# Fitting a minibinder to elongation factor P

How does a small protein grip a surface where greasy side chains sit among polar and charged ones? That is the problem at this site on elongation factor P from Planctomycetota. Its strands carry leucine, methionine and aromatic rings alongside amides and acids, and a neighbouring loop is rich in serine and glycine. A binder has to cover the nonpolar parts while giving a partner to any polar group it shields from water.

The target sequence, which may be one domain of the protein: MPIKATDIKRGQALLWEGQLQVVLGTEFVKPGKGPAYVQAKMKNIETGTIKVNRLNSSDKVDNVTIDRRTMQYLYDSSGQGKGPFVFMDSETFDQVEIDGDVVPTEQSQWMKENVEVVVMMYEAKALGIELPPVVELEITETAPQPKGATATNQLKEATTETGARVRVPPFIEVGQVVRINPETGEYMSKA

The starting binder, a 63-residue miniprotein: DEEIGIREEIIRLKNGEERILIHLRYQKGEKVSMRILVFKANTSPEKIKREAMEAIEKLKARQ

Computed backbone of the complex, before any changes:
Amino acid sequence: MPIKATDIKRGQALLWEGQLQVVLGTEFVKPGKGPAYVQAKMKNIETGTIKVNRLNSSDKVDNVTIDRRTMQYLYDSSGQGKGPFVFMDSETFDQVEIDGDVVPTEQSQWMKENVEVVVMMYEAKALGIELPPVVELEITETAPQPKGATATNQLKEATTETGARVRVPPFIEVGQVVRINPETGEYMSKA
Amino acid sequence: DEEIGIREEIIRLKNGEERILIHLRYQKGEKVSMRILVFKANTSPEKIKREAMEAIEKLKARQ
């Protein structure tokens, strides 16, 4: 169903020049001279290409409906972070394989078995995933706290159970679970 | 009227590592809830049993 260029929002899927795009962001521009327009940053789902496309305010684009399904992450078939990643739909219990290109390392590095994610689907094809805003991961490697060190201003490197690197406060020890924002990769708190 | 199903599956990843999958099913009447727990192959049987029992209780509570 077509929508106005000014109604485009981040997270929407569009059919643009015959190809499926996901909107990453928009900017409305009203220049001193000339008609207003929208700049929409779009990611081509099939190629991964990101472009900023300009639309006149009066332009319409085809909006497509993305099915957002809650799924449980089971395992990585490769064992090496490359996928395919196997999920189970939380409502139908069907198992689904999602190609590694759909789940880049920036996301997969935070995926612990059994975590719930949202899988974005269009016509039975997975387009991407959304991780929860907080993941809880055990620390498997980090330096011991130096004697005399304070608990302030000195972050140290740590490795999570998923193999990802994160900087944590000095009081964090191996075996402890931490809460991490997977979007930023930053430590939030002790779990 | 309650039925609990527990099934173990062992899978082998492409890198040669194994995973233990515990398939949990809880059925009460016409409602079915399912969960799969995934463990590394060296996970102790005691930990697996404990986590499976906890997961079953969560499945019951969700109905």

All structures and binding effects here come from computation, and none is an experimental measurement. Each design adds a mutation to the reference, meaning the best binder up to that point, and is compared with it.

At the outset, the binder's first strand places I11 and L13 against target Y75, and the following loop meets target S77 through Q80. On the second strand, R19 forms a salt bridge with target E113, and L21 touches Y75. The third strand lays M34, I36 and V38 across target F93, M88 and L74.

## The binder's first strand and loop

Q: Is the N15F design a predicted gain, loss or neutral change for binding?

A: A large loss. In the reference, binder loop residue N15 makes a backbone-to-backbone hydrogen bond with target S78, bonds to the backbone of G79, and rests against G79 and Q80. With phenylalanine there, no reliable binding arrangement emerges. A small amide suits exposed backbone, whereas a phenyl ring is bulky and lacks a polar group, which may explain the result.

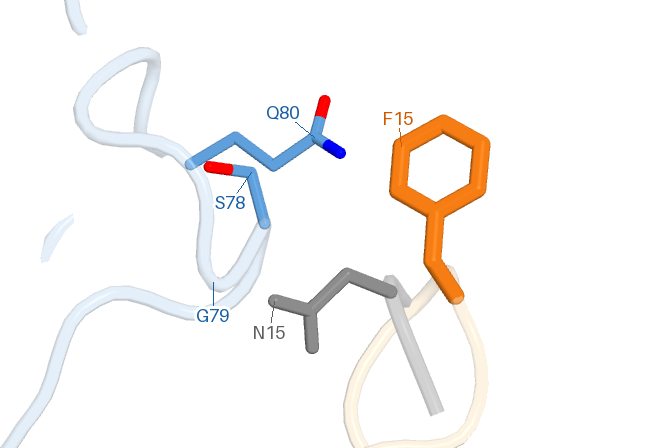
N15F beside target S78, G79 and Q80, with the old side chain in gray, the new one in orange and target residues in blue. Each close-up shows one of several predicted models, with close polar atoms joined by dashes; a bond that most other predictions lack is treated as absent in the text.

Q: Plainly put, is L13Y expected to help or harm binding?

A: It harms, and badly. Binder L13, on the first strand, nestles against target Y75, S77 and G79, spanning an aromatic ring and the loop beyond it. The tyrosine design cannot be placed on the target with confidence, so there are no new contacts to inspect. The larger, flatter side chain may simply not fit.

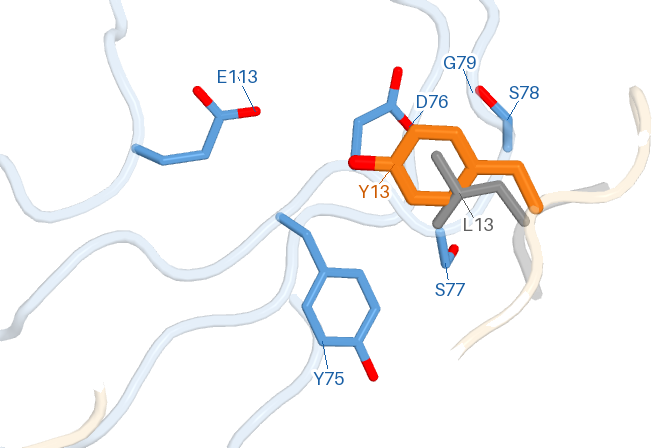
L13Y with target Y75, D76, S77, S78, G79 and E113.

## The third strand near target Q72 and E116

Q: If the R35W design were built, would it be expected to outbind the reference?

A: Most likely, yes. Arginine at this third-strand position only grazes target Q72, M88 and N114, while tryptophan settles against Q72 and E116. Glutamine and glutamate have nonpolar stems beneath their polar tips, and a broad, rigid ring probably covers them more steadily than a flexible chain does. R35W is carried forward in the new reference.

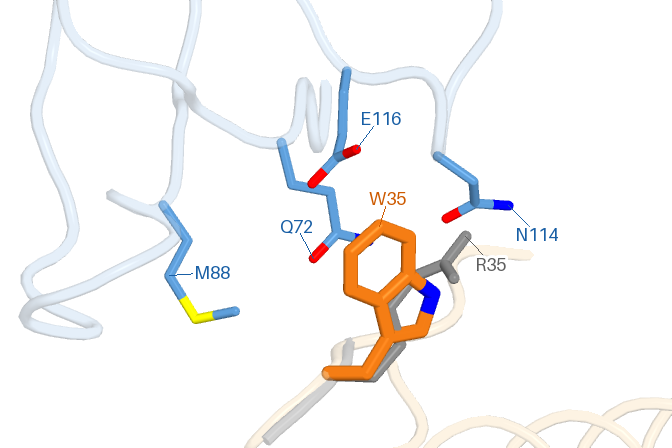
R35W with target Q72, M88, N114 and E116.

## The first strand against target Y75

Q: How should I11F be labelled for predicted binding: gain, loss or neutral?

A: Loss, by a wide margin. Binder I11 leans on target Y75, and phenylalanine does too, but binder L13 loses touch with target G79. Pairing aromatic rings can be favorable, yet here the extra bulk may nudge the strand out of place. That small contact change does not fully explain so large a drop.

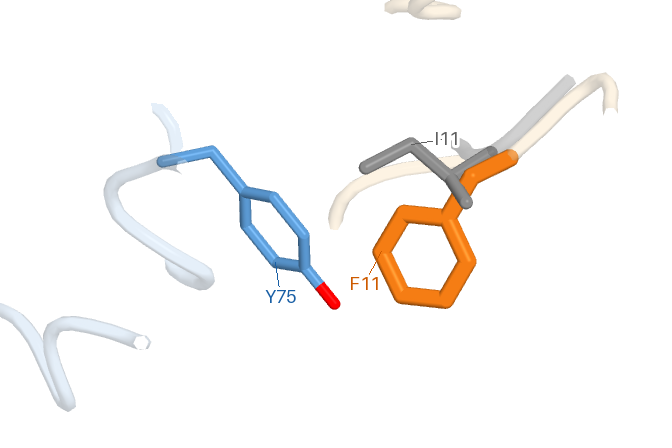
I11F with target Y75.

Q: With W35 now present, does L13Y help or harm predicted binding?

A: It harms, severely. Leucine's contacts with target Y75, S77 and G79 again give way to a complex too uncertain to interpret. The tryptophan on the third strand evidently does not make up for tyrosine on the first.

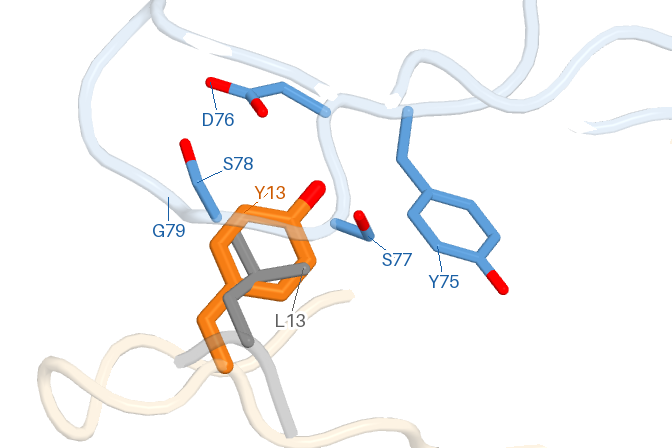
L13Y in the W35 binder, with target Y75, D76, S77, S78 and G79.

Q: Would a binder built with L13N be predicted to beat the reference?

A: Probably not; it would fall far short. Asparagine touches target S77, S78 and G79 but gives up leucine's contact with Y75. Binder L21 comes against Y75, while binder N15 loses its hydrogen bond to the G79 backbone. Although close to leucine in size, asparagine is polar, and it seems a poorer partner for the ring.

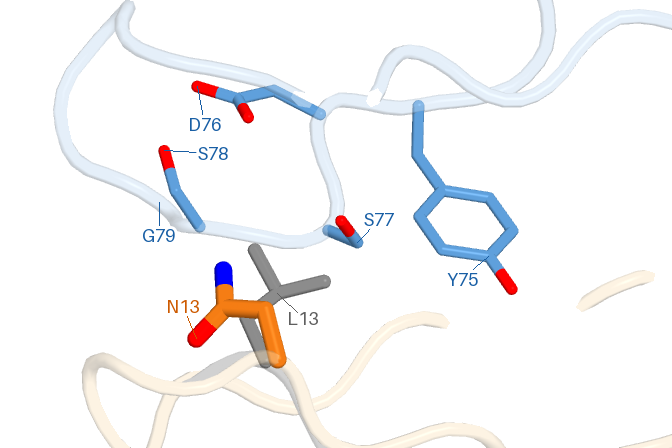
L13N with target Y75, D76, S77, S78 and G79.

## The third strand and the loop beyond it

Q: Does I36N count as a gain, a loss or neutral in modelled binding?

A: A large loss. Binder I36 hydrogen-bonds through its backbone to target Q72 and lies against L74 and M88. Asparagine keeps these contacts and adds another hydrogen bond to Q72, though binder N15 loses contact with target Q80. The likely problem is that an amide sheds water to sit against two greasy side chains, a cost the extra bond does not repay.

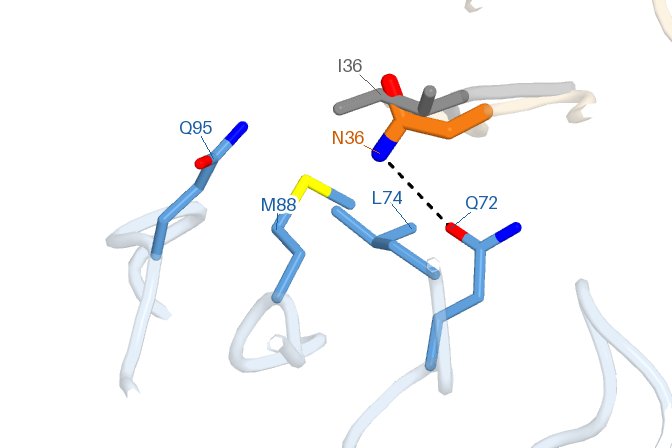
I36N with target Q72, L74, M88 and Q95.

Q: In plain terms, should we expect M34E to help or harm binding?

A: Neither, really. Binder M34 rests on target F93, and so does glutamate. Its carbon stem may supply enough contact while the charged tip stays in water. The reference keeps methionine.

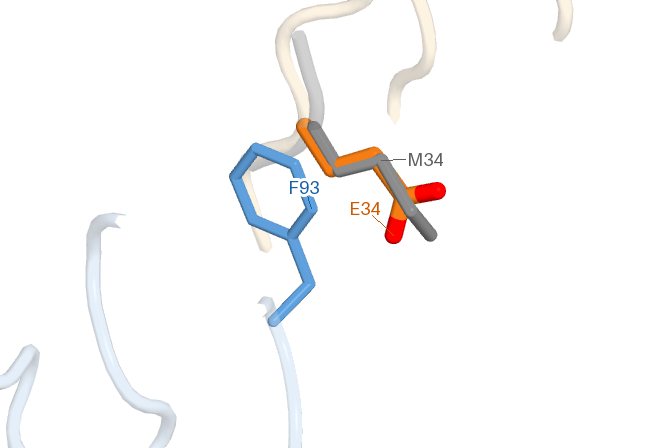
M34E with target F93.

Q: Supposing the N42D design were made, would its predicted binding surpass the reference's?

A: Probably not; they would be about even. Binder position 42 lies in a loop after the third strand, and neither asparagine nor aspartate holds a lasting contact with the target. The added charge presumably has little to act on. N42 stays.

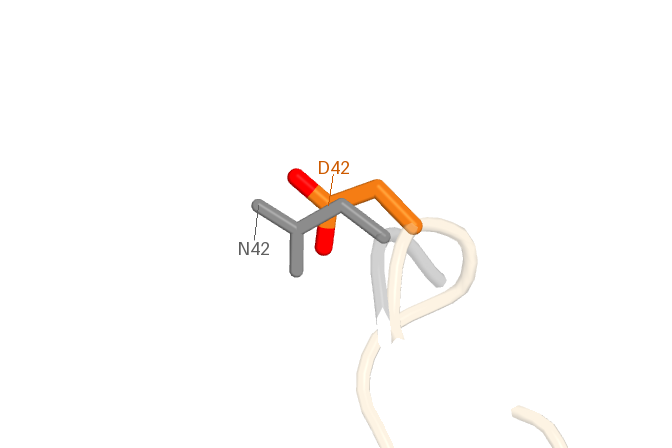
N42D, with no target residue close enough to be drawn.

Q: Gain, loss or neutral: what is the predicted effect of W35K on binding?

A: Loss. The binder's tryptophan lies against target Q72 and E116, whereas lysine merely brushes Q72 and M88. A positive charge might look attractive near E116, but lysine makes no salt bridge with it. Together with the original arginine, this suggests that ring surface serves better here than a long, charged chain.

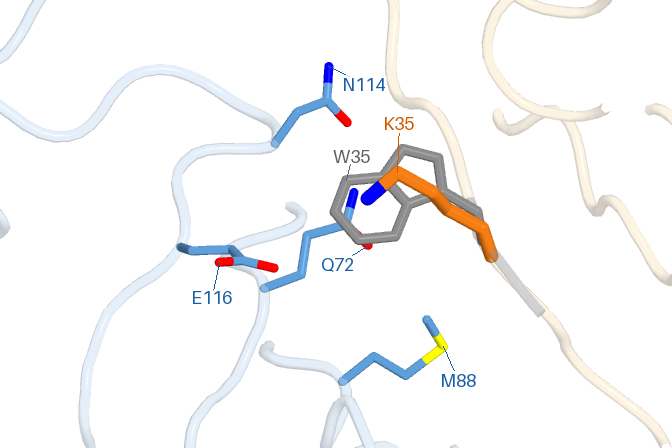
W35K with target Q72, M88, N114 and E116.

Q: Does V38L help or harm the binder's computed binding?

A: It harms. In the reference, third-strand V38 contacts target L74 and E113 and makes a backbone hydrogen bond to N114. Leucine keeps E113 and reaches Y75, but loses both L74 and that bond. New contacts from binder L21 to Y75 and W35 to N114 do not compensate. Valine, shorter and well suited to strands, probably lets the backbone sit closer.

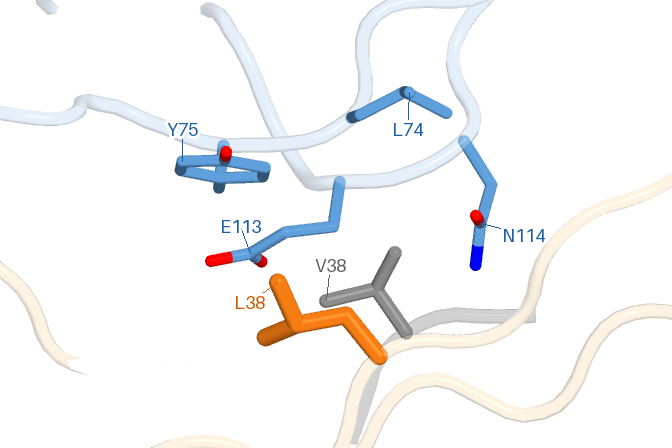
V38L with target L74, Y75, E113 and N114.

## Across the binder's strands

Q: If built, would the L13D design be expected to bind better than the reference?

A: Probably not; it would trail far behind. Aspartate retains leucine's contacts with target S77 and G79 but leaves Y75, which binder R19 now touches. Binder N15 loses its bond to G79 and its contact with Q80, and V38 loses its backbone bond to N114. A carboxylate seems a poor substitute for hydrocarbon here, perhaps more so with acidic target D76 nearby.

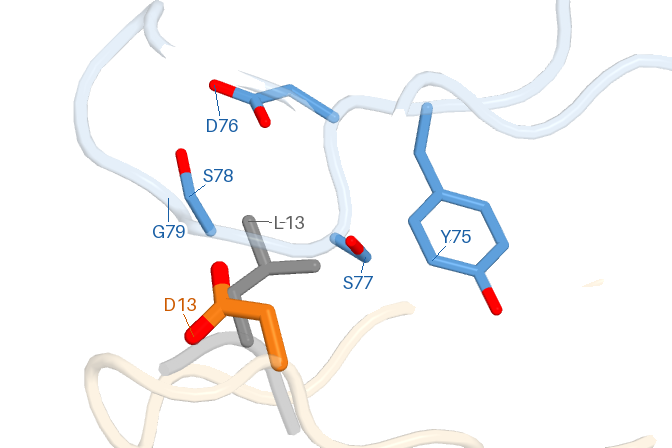
L13D with target Y75, D76, S77, S78 and G79.

Q: Which label fits L37Q for predicted binding: gain, loss or neutral?

A: Gain. On the binder's third strand, L37 only skims target N114, and glutamine just as lightly skims Q72 and N114. Meanwhile, binder W35 picks up contact with N114. An amide may suit this polar margin and let the tryptophan settle, though glutamine's own faint contacts do not explain the improvement. L37Q joins R35W in the reference.

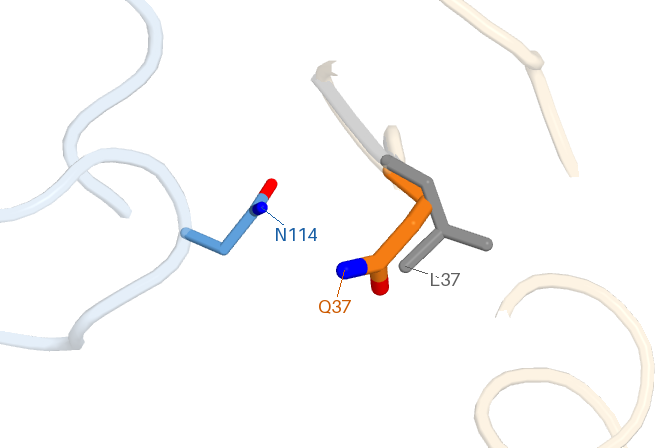
L37Q with target N114.

Q: Put simply, is L13E predicted to help or harm binding?

A: It harms, greatly. Of leucine's target partners Y75, S77 and G79, glutamate keeps only G79. Binder V38 gains contact with target N114, but N15 parts from Q80. Being longer than aspartate does not restore contact with the ring, so the charged side chain again appears mismatched.

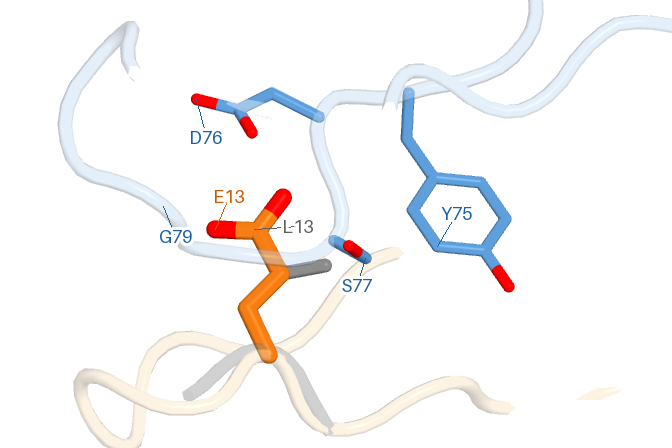
L13E with target Y75, D76, S77 and G79.

Q: Were the L13I design built, should we expect it to beat the reference at binding?

A: Probably not; it would fall far short. Leucine's fit against target Y75, S77 and G79 is replaced by no dependable arrangement at all. Isoleucine has the same atoms and is just as nonpolar, but branches nearer the backbone. The inference is that this position depends on shape as well as greasiness.

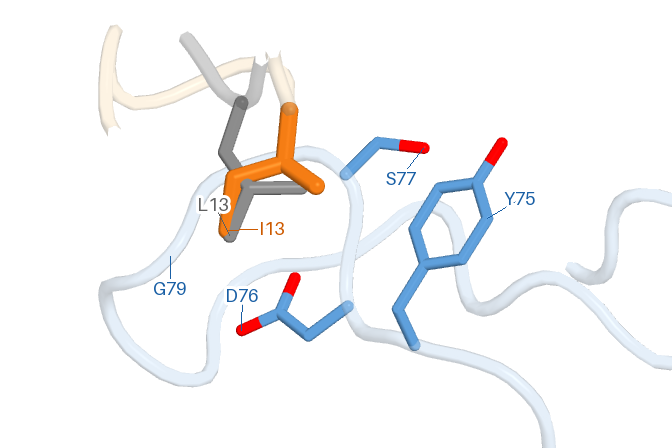
L13I laid onto the reference's pose, with target Y75, D76, S77 and G79.

Q: For modelled binding, is R19Y a gain, a loss or neutral?

A: A large loss. Second-strand R19 lies against target E113 and forms a salt bridge with it. Tyrosine touches Y75 and E113 but cannot pair charges, and the binder shifts. Binder I36 gains contact with target F93, and Q37 meets and hydrogen-bonds to N114. However, L13 leaves G79, and K14 loses its backbone bond to S77 and its contact with S78. The salt bridge probably helps hold the binder in register with the target loop.

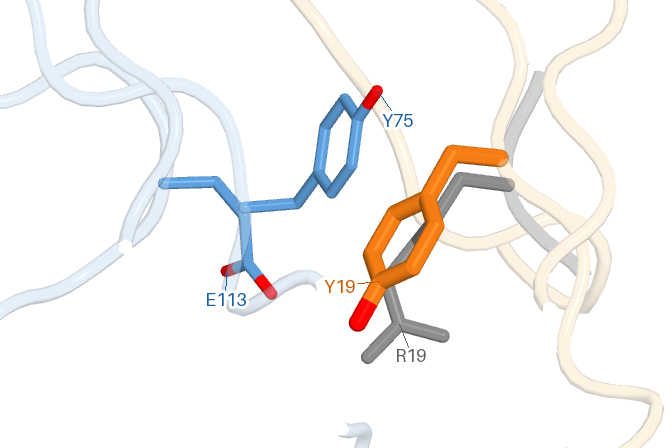
R19Y with target Y75 and E113.

## The whole interface

The best design overall is R35W+L37Q. It is predicted to bind far better than the starting binder, with a confidently modelled interface that also includes a salt bridge from binder R62, on the helix, to target E116.

Its sequence: DEEIGIREEIIRLKNGEERILIHLRYQKGEKVSMWIQVFKANTSPEKIKREAMEAIEKLKARQ

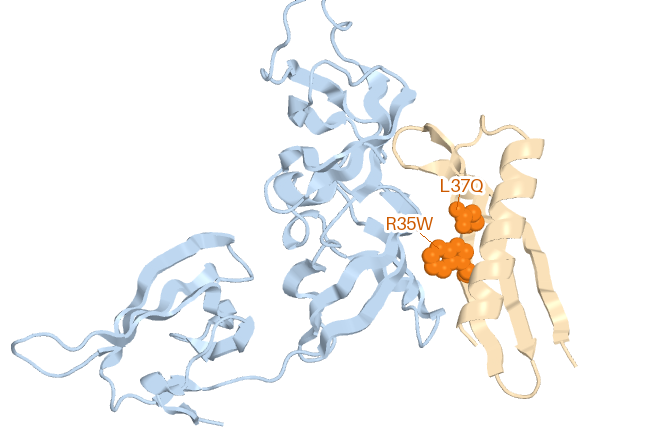
The final complex, with the target in pale blue, the binder in pale orange and the side chains changed by R35W+L37Q as orange spheres.

Around target Y75, the predictions favor isoleucine at binder position 11 and specifically leucine at 13, where aromatic, polar, acidic and differently branched replacements all fare much worse. Binder K14 and N15 meet the target's S77 to Q80 loop through backbone hydrogen bonds, with asparagine preferred to phenylalanine at 15. Arginine at 19 supplies the positive partner for target E113.

Along the binder's third strand, the predictions favor a broad ring at 35 against target Q72, N114 and E116, nonpolar isoleucine at 36 against L74 and M88, glutamine at the polar margin at 37, and compact valine at 38. Positions 34 and 42 each tolerate the acid tried there. The changes to avoid are extra bulk near Y75 and the target loop, polar groups at 13 or 36, and loss of the charge at 19, even when they bring new contacts.